# Mutating a minibinder against a response regulatory domain

The target is a response regulatory domain-containing protein from Pseudomonadota.

Target sequence: MHTLHTYLVEDHPLIHAKLAATLQELPGVSVVGWARSEAQARAWLAEAAQRPDLLIVDLFLSGGSGLGVLRLAQACTPPLRCVVFSNYITPEVRQRCLALGAERVFDKSADIEALLQLCRKATLGPAAADLNG

Starting binder: QNSEEDEEKESVLPPYSKAIKEILKFLKEAIKKDKLSFDEVYKKYKKELEEKFIEFYGYDEEEAEVFLLAFKDYLKKKLQ

In silico complex, binder last:
């Protein structure tokens, strides 16, 4: 059974840990790696034996930017699916990220459930009897 | 459920504090000198404000434009 392989680009270790834990609770979702910077994501993508299915990217990184990672994803052949998960998402910022190739843009303060639903939809077959809360 | 997700950590500074600090200083002086509103000086000097992101962080013009947009509301609140 194929799983959704996600790659996280987030420079804050506590935010990364919480997001990864939440994603790993979803059936069929795995987190295959983590970059803290654009350069680290670039290096990982150049060497990865298997392409991730989805990049989840923060705009604000201590090295480079999430916009740079969006461009990396778009430059892949075929392009990699990339969503933005970040603070400071205004309507104008959202529109600009979508124009730059983001599939979706999620505000960390409001949209975690929407992000999880996208991931769930991408891997989920018929709803299984999920007995855990 | 809401421990470290809350704003209870130390005072939170926005990302890019060097650029933001210089932009606030620039806008405060421009509002006073030109006798214009925040929205007017922001629009008038948008390229100069974007340049701070380029100067401090090496971003290109597209990155600087998006990141300045992300902090527009923050800047406005700080100057009003």

All structures and binding effects here are computed rather than measured, and they may be mistaken.

1. Q: With the starting binder as the template, will Y to K at position 59 and L to Y at position 69 let it engage the target more strongly? A: No, less strongly, by prediction. In the binder's loop, K59 keeps the hydrogen bond to target G64's backbone but loses tyrosine's contact with target S65. In helix 3, Y69 meets target E92 as leucine did. Losing the ring at 59 may be the cost.

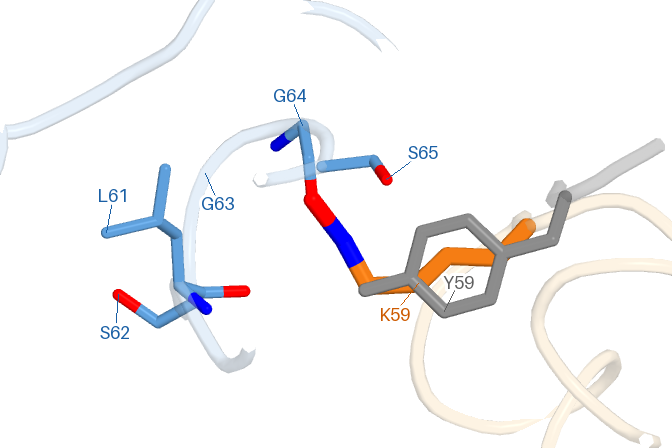
Y to K at position 59 near target G64 and S65, with the old side chain gray, the new one orange and target residues blue. These views use one predicted model apiece and draw its polar contacts as dashes; the discussion ignores those that don't recur across predictions.

2. Q: Does the binder bind better with E to R at position 63 and E to D at position 65? A: No, it is predicted to bind far worse, and it cannot be placed reliably. These helix 3 glutamates form salt bridges with target R71 and R96, respectively. Reversing one charge and shortening the other's reach could disrupt both.

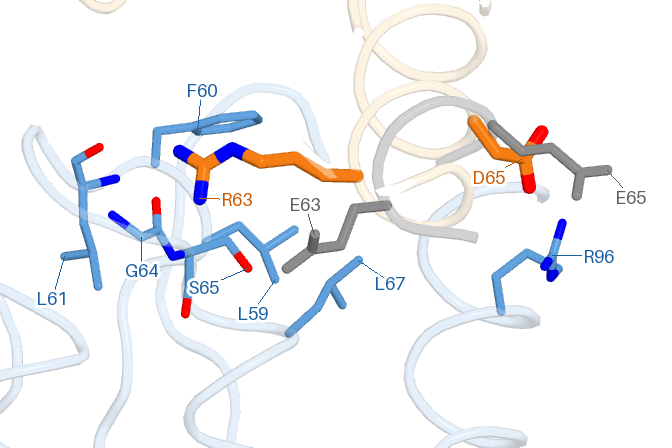
E to R at position 63 and E to D at position 65, overlaid on the template's pose near target S65, L67 and R96.

3. Q: Is binding enhanced by E to S at position 5 and L to P at position 13? A: No, computed binding is essentially unaltered, and the template stays. Both sites are in helix 1, and position 5 makes no lasting contact either way. P13 gains contact with target F60 and Y88, without evident benefit.

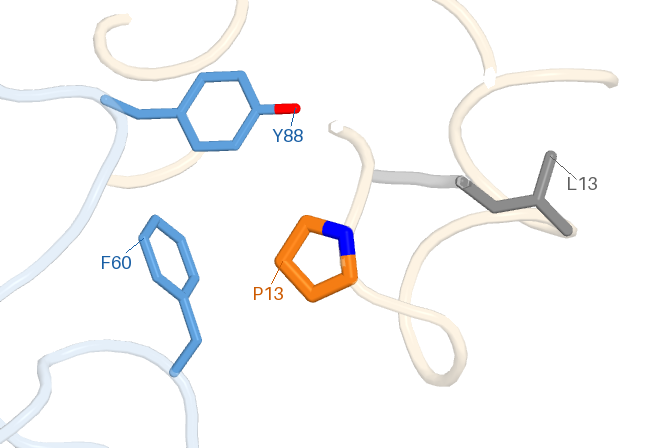
L to P at position 13 beside target F60 and Y88, with the old binder overlaid on the new pose.

4. Q: Would swapping the template for a variant with E to P at position 5 and L to R at position 69 improve our hit? A: No, a large predicted setback, with no dependable binding geometry. Binder L69 rests against target E92. Arginine might pair with that acid but be repelled by nearby target R96, while proline could distort helix 1.

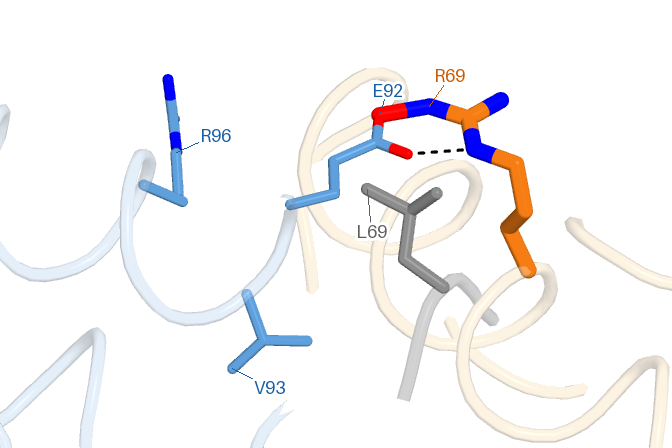
L to R at position 69 near target E92, V93 and R96.

5. Q: What would you expect E to S at position 63 and A to G at position 70 to do to binding? A: Probably weaken it greatly; the modelled placement becomes uncertain. Serine cannot reproduce binder E63's salt bridge with target R71. Glycine removes the methyl group that touches target F60 and may loosen helix 3.

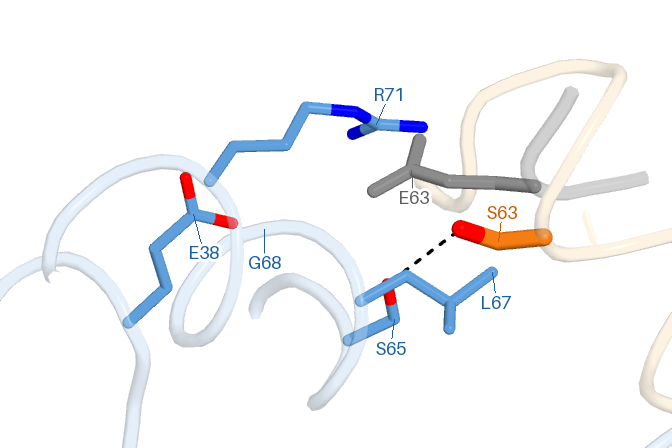
E to S at position 63 near target S65, L67 and R71.

6. Q: Will Y to K at position 59 and E to Q at position 62 let the binder engage more strongly? A: No, weaker binding is predicted. K59 again loses contact with target S65. In helix 3, Q62 trades a salt bridge with target R71 for a hydrogen bond and leaves target L100. A neutral amide probably suits that arginine less than an acid does.

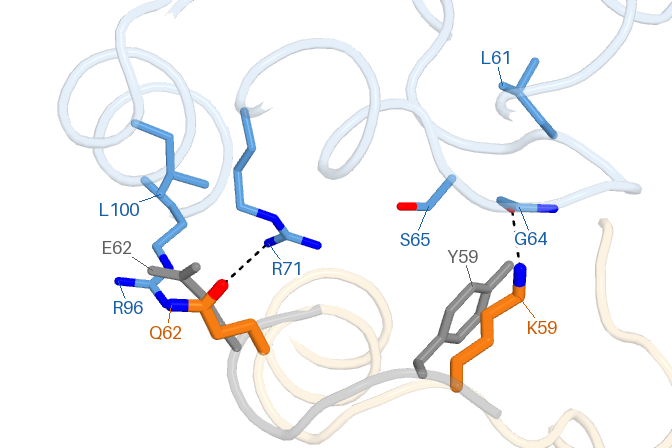
E to Q at position 62 and Y to K at position 59, with target G64, S65, R71 and L100.

7. Q: Does the binder bind better with E to M at position 4 and E to R at position 65? A: No, far worse in the model, which finds no convincing placement. Binder E4, in helix 1, has no stable contact to lose. The likelier cause is R65, which puts a positive charge where glutamate pairs with target R96.

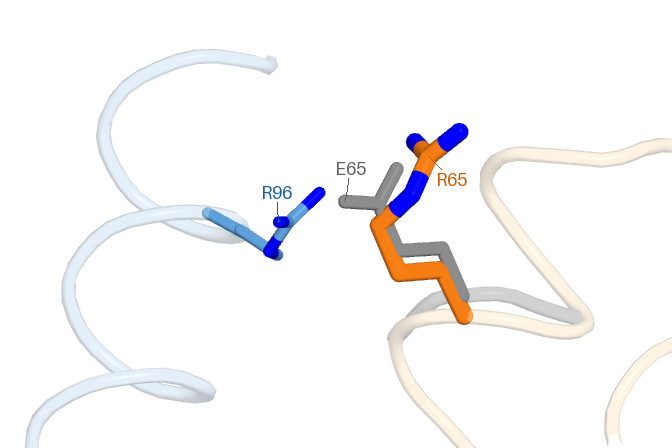
E to R at position 65 beside target R96.

8. Q: Is binding enhanced by E to F at position 5 and P to R at position 15? A: Yes, predicted binding is greatly enhanced, and this variant becomes the template. Where glutamate had no regular partner, F5 nestles against target I15, K18, F85 and K108. R15 gives up proline's contacts with target F60 and Y88 for a salt bridge with target D11 and a hydrogen bond to F60's backbone. Both nonpolar burial and charge pairing plausibly anchor helix 1, though their shares cannot be separated.

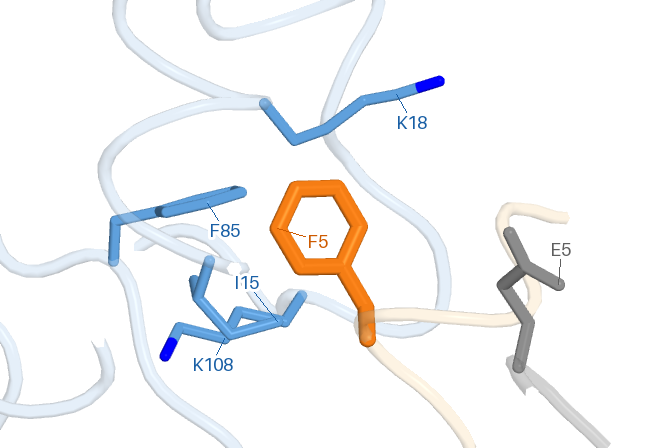
E to F at position 5 among target I15, K18, F85 and K108, with the old binder overlaid on the new pose.

9. Q: Would a variant with Y to N at position 59 and E to Y at position 63 improve our hit? A: No, the prediction is a major setback. Binder Y59 now only grazes the target, and asparagine loses even that. Y63 lies against target G64 and S65 but forfeits the hydrogen bond to S65 and the salt bridge with target R71. Bulk seems a poor substitute for these polar links.

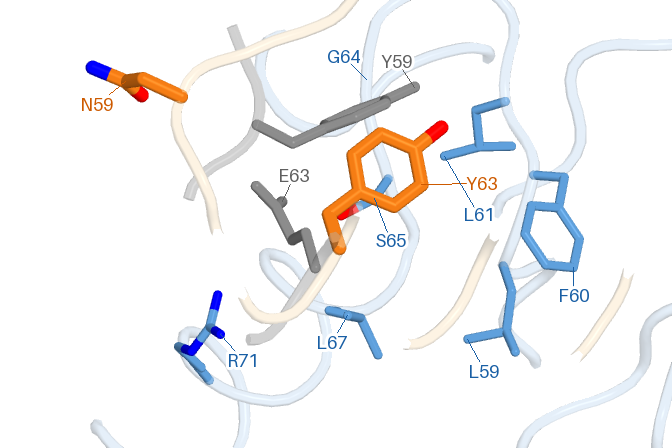
E to Y at position 63 and Y to N at position 59 near target G64, S65 and R71.

10. Q: What would you expect V to L at position 12 and L to Y at position 69 to do to binding? A: Probably strengthen it, so both mutations join the template. In helix 1, L12 keeps valine's contacts with target F60 and Y88. Y69 retains target E92, reaches target R96 and adds a backbone hydrogen bond with target T90. Binder K72 gains a salt bridge with target E92, while binder E63 loses its bridge with target R71. Y69 also appears in the weaker variant 1, so its value may depend on context.

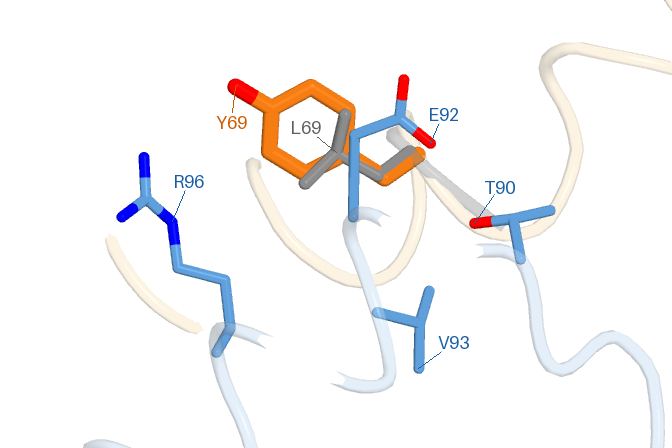
L to Y at position 69 with target T90, E92 and R96.

11. Q: Will F to M at position 5 and E to K at position 65 let the binder engage more strongly? A: No, much less strongly, as computed. M5 preserves contact with target I15, F85 and K108. K65, however, replaces the salt bridge to target R96 with a like-charge encounter, the more probable source of the loss.

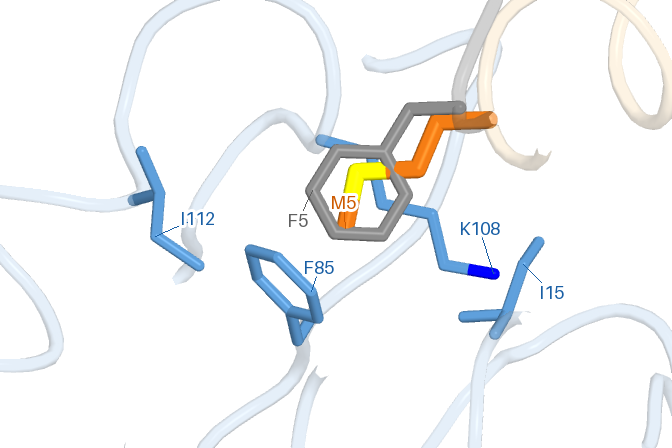
F to M at position 5 among target I15, F85 and K108.

12. Q: Does the binder bind better with Y to V at position 16 and D to I at position 73? A: No, modelled binding is much worse. In helix 1, valine appears too short to keep tyrosine's contact with target F60. In helix 3, I73 loses aspartate's faint contact with target T90, and neighbouring binder K72 loses its salt bridge with target E92.

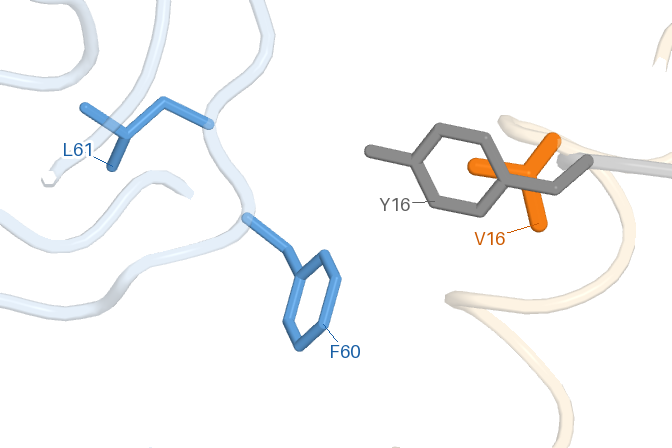
Y to V at position 16 near target F60 and L61.

13. Q: Is binding enhanced by E to W at position 4 and K to Y at position 72? A: No, it is predicted to be essentially unaltered, so the template stays. W4 spreads across target L14, I15 and K18 but gives up the salt bridge with K18. Y72 loses the bridge with target E92. Added nonpolar contact may offset the lost charge pairs.

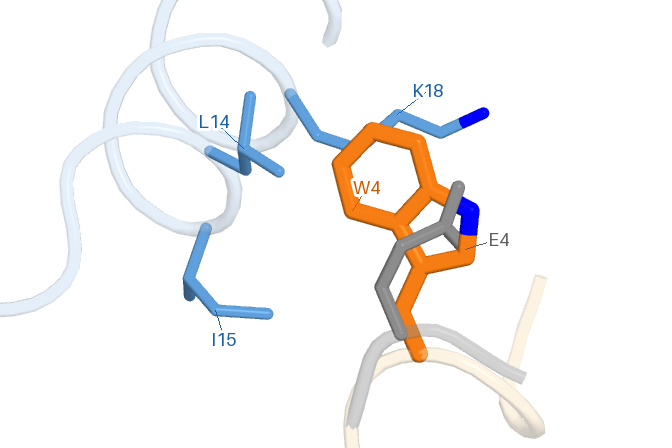
E to W at position 4 beside target L14, I15 and K18.

14. Q: Would a variant with E to L at position 63 and F to D at position 67 improve our hit? A: No, a severe computed setback, leaving the binder's placement unresolved. Leucine cannot make binder E63's hydrogen bond to target S65. In helix 3, D67 substitutes a charge for the ring against target L59 and F60, probably a costly place to bury one.

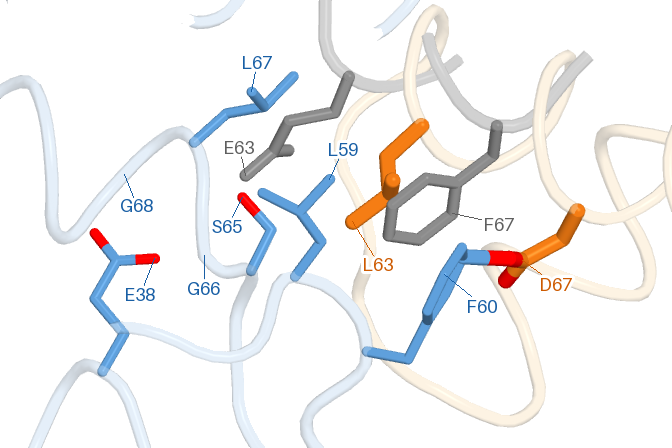
E to L at position 63 and F to D at position 67 near target L59, F60, S65 and L67.

15. Q: What would you expect E to P at position 8 and L to H at position 12 to do to binding? A: Probably weaken it sharply. Although close to several target acids, binder E8 forms a salt bridge with target K108 and a hydrogen bond to target N87. Proline loses both and may bend helix 1, where binder F5 slips off target I15 and K108. H12 still meets target F60 and Y88, but is more polar than leucine.

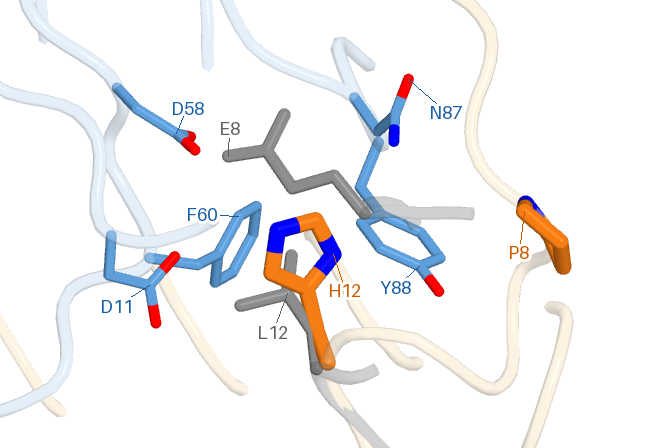
E to P at position 8 and L to H at position 12 near target D11, F60, N87 and Y88, with the old binder overlaid on the new pose.

16. Q: Will L to F at position 12 and Y to H at position 59 let the binder engage more strongly? A: No, far less strongly, by prediction. F12 still meets target F60 and Y88, and H59 skims target G64 as tyrosine did, so these contacts do not explain the drop. Elsewhere, the links from binder E4 to target K18 and binder Y69 to target T90 disappear, perhaps because the larger residue at 12 shifts the fit.

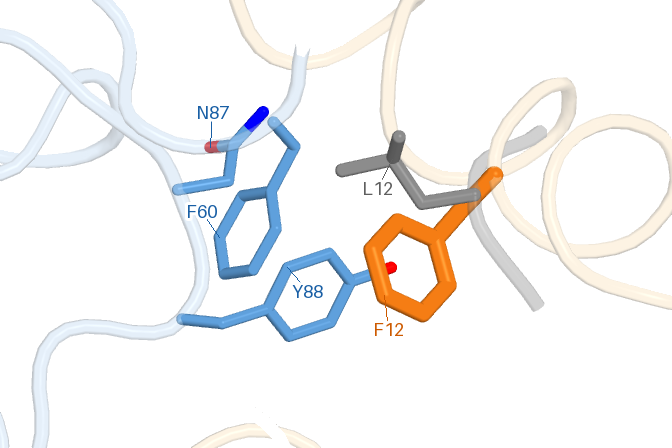
L to F at position 12 beside target F60, N87 and Y88.

The best design is variant 10, predicted to bind far better than the start. It carries E to F at position 5, V to L at position 12, P to R at position 15 and L to Y at position 69.

Final binder: QNSEFDEEKESLLPRYSKAIKEILKFLKEAIKKDKLSFDEVYKKYKKELEEKFIEFYGYDEEEAEVFLYAFKDYLKKKLQ

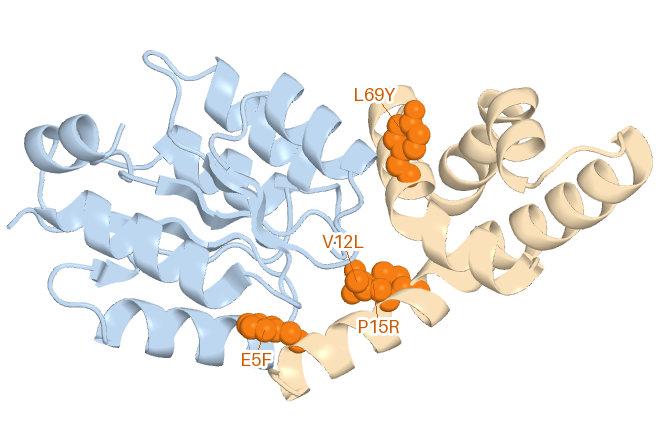
The final complex, with the target pale blue, the binder pale orange and side chains that differ from the start as orange spheres.

Mutations come in pairs throughout, so individual preferences are inferences. The predictions favor nonpolar cover for target F60, Y88 and their surroundings, supplied by binder L12, Y16, F67 and F71. They also favor a hydrophobic side chain at binder position 5 against target I15 and F85, and tyrosine at 69 beside target E92 and R96.

Around this core, they favor matched charges: binder R15 for target D11, binder E8 for target K108, binder D60 and E62 for target R71, and binder E65 for target R96. Binder E63, hydrogen-bonded to target S65, and Y59 are also worth keeping, since every variant replacing either fares worse. Positions 4, 13 and 72 appear more tolerant.

The predictions argue against positive charge facing target R71 or R96, an acid at binder position 67, a short side chain at 16, rings at 12, and proline at 5 or 8.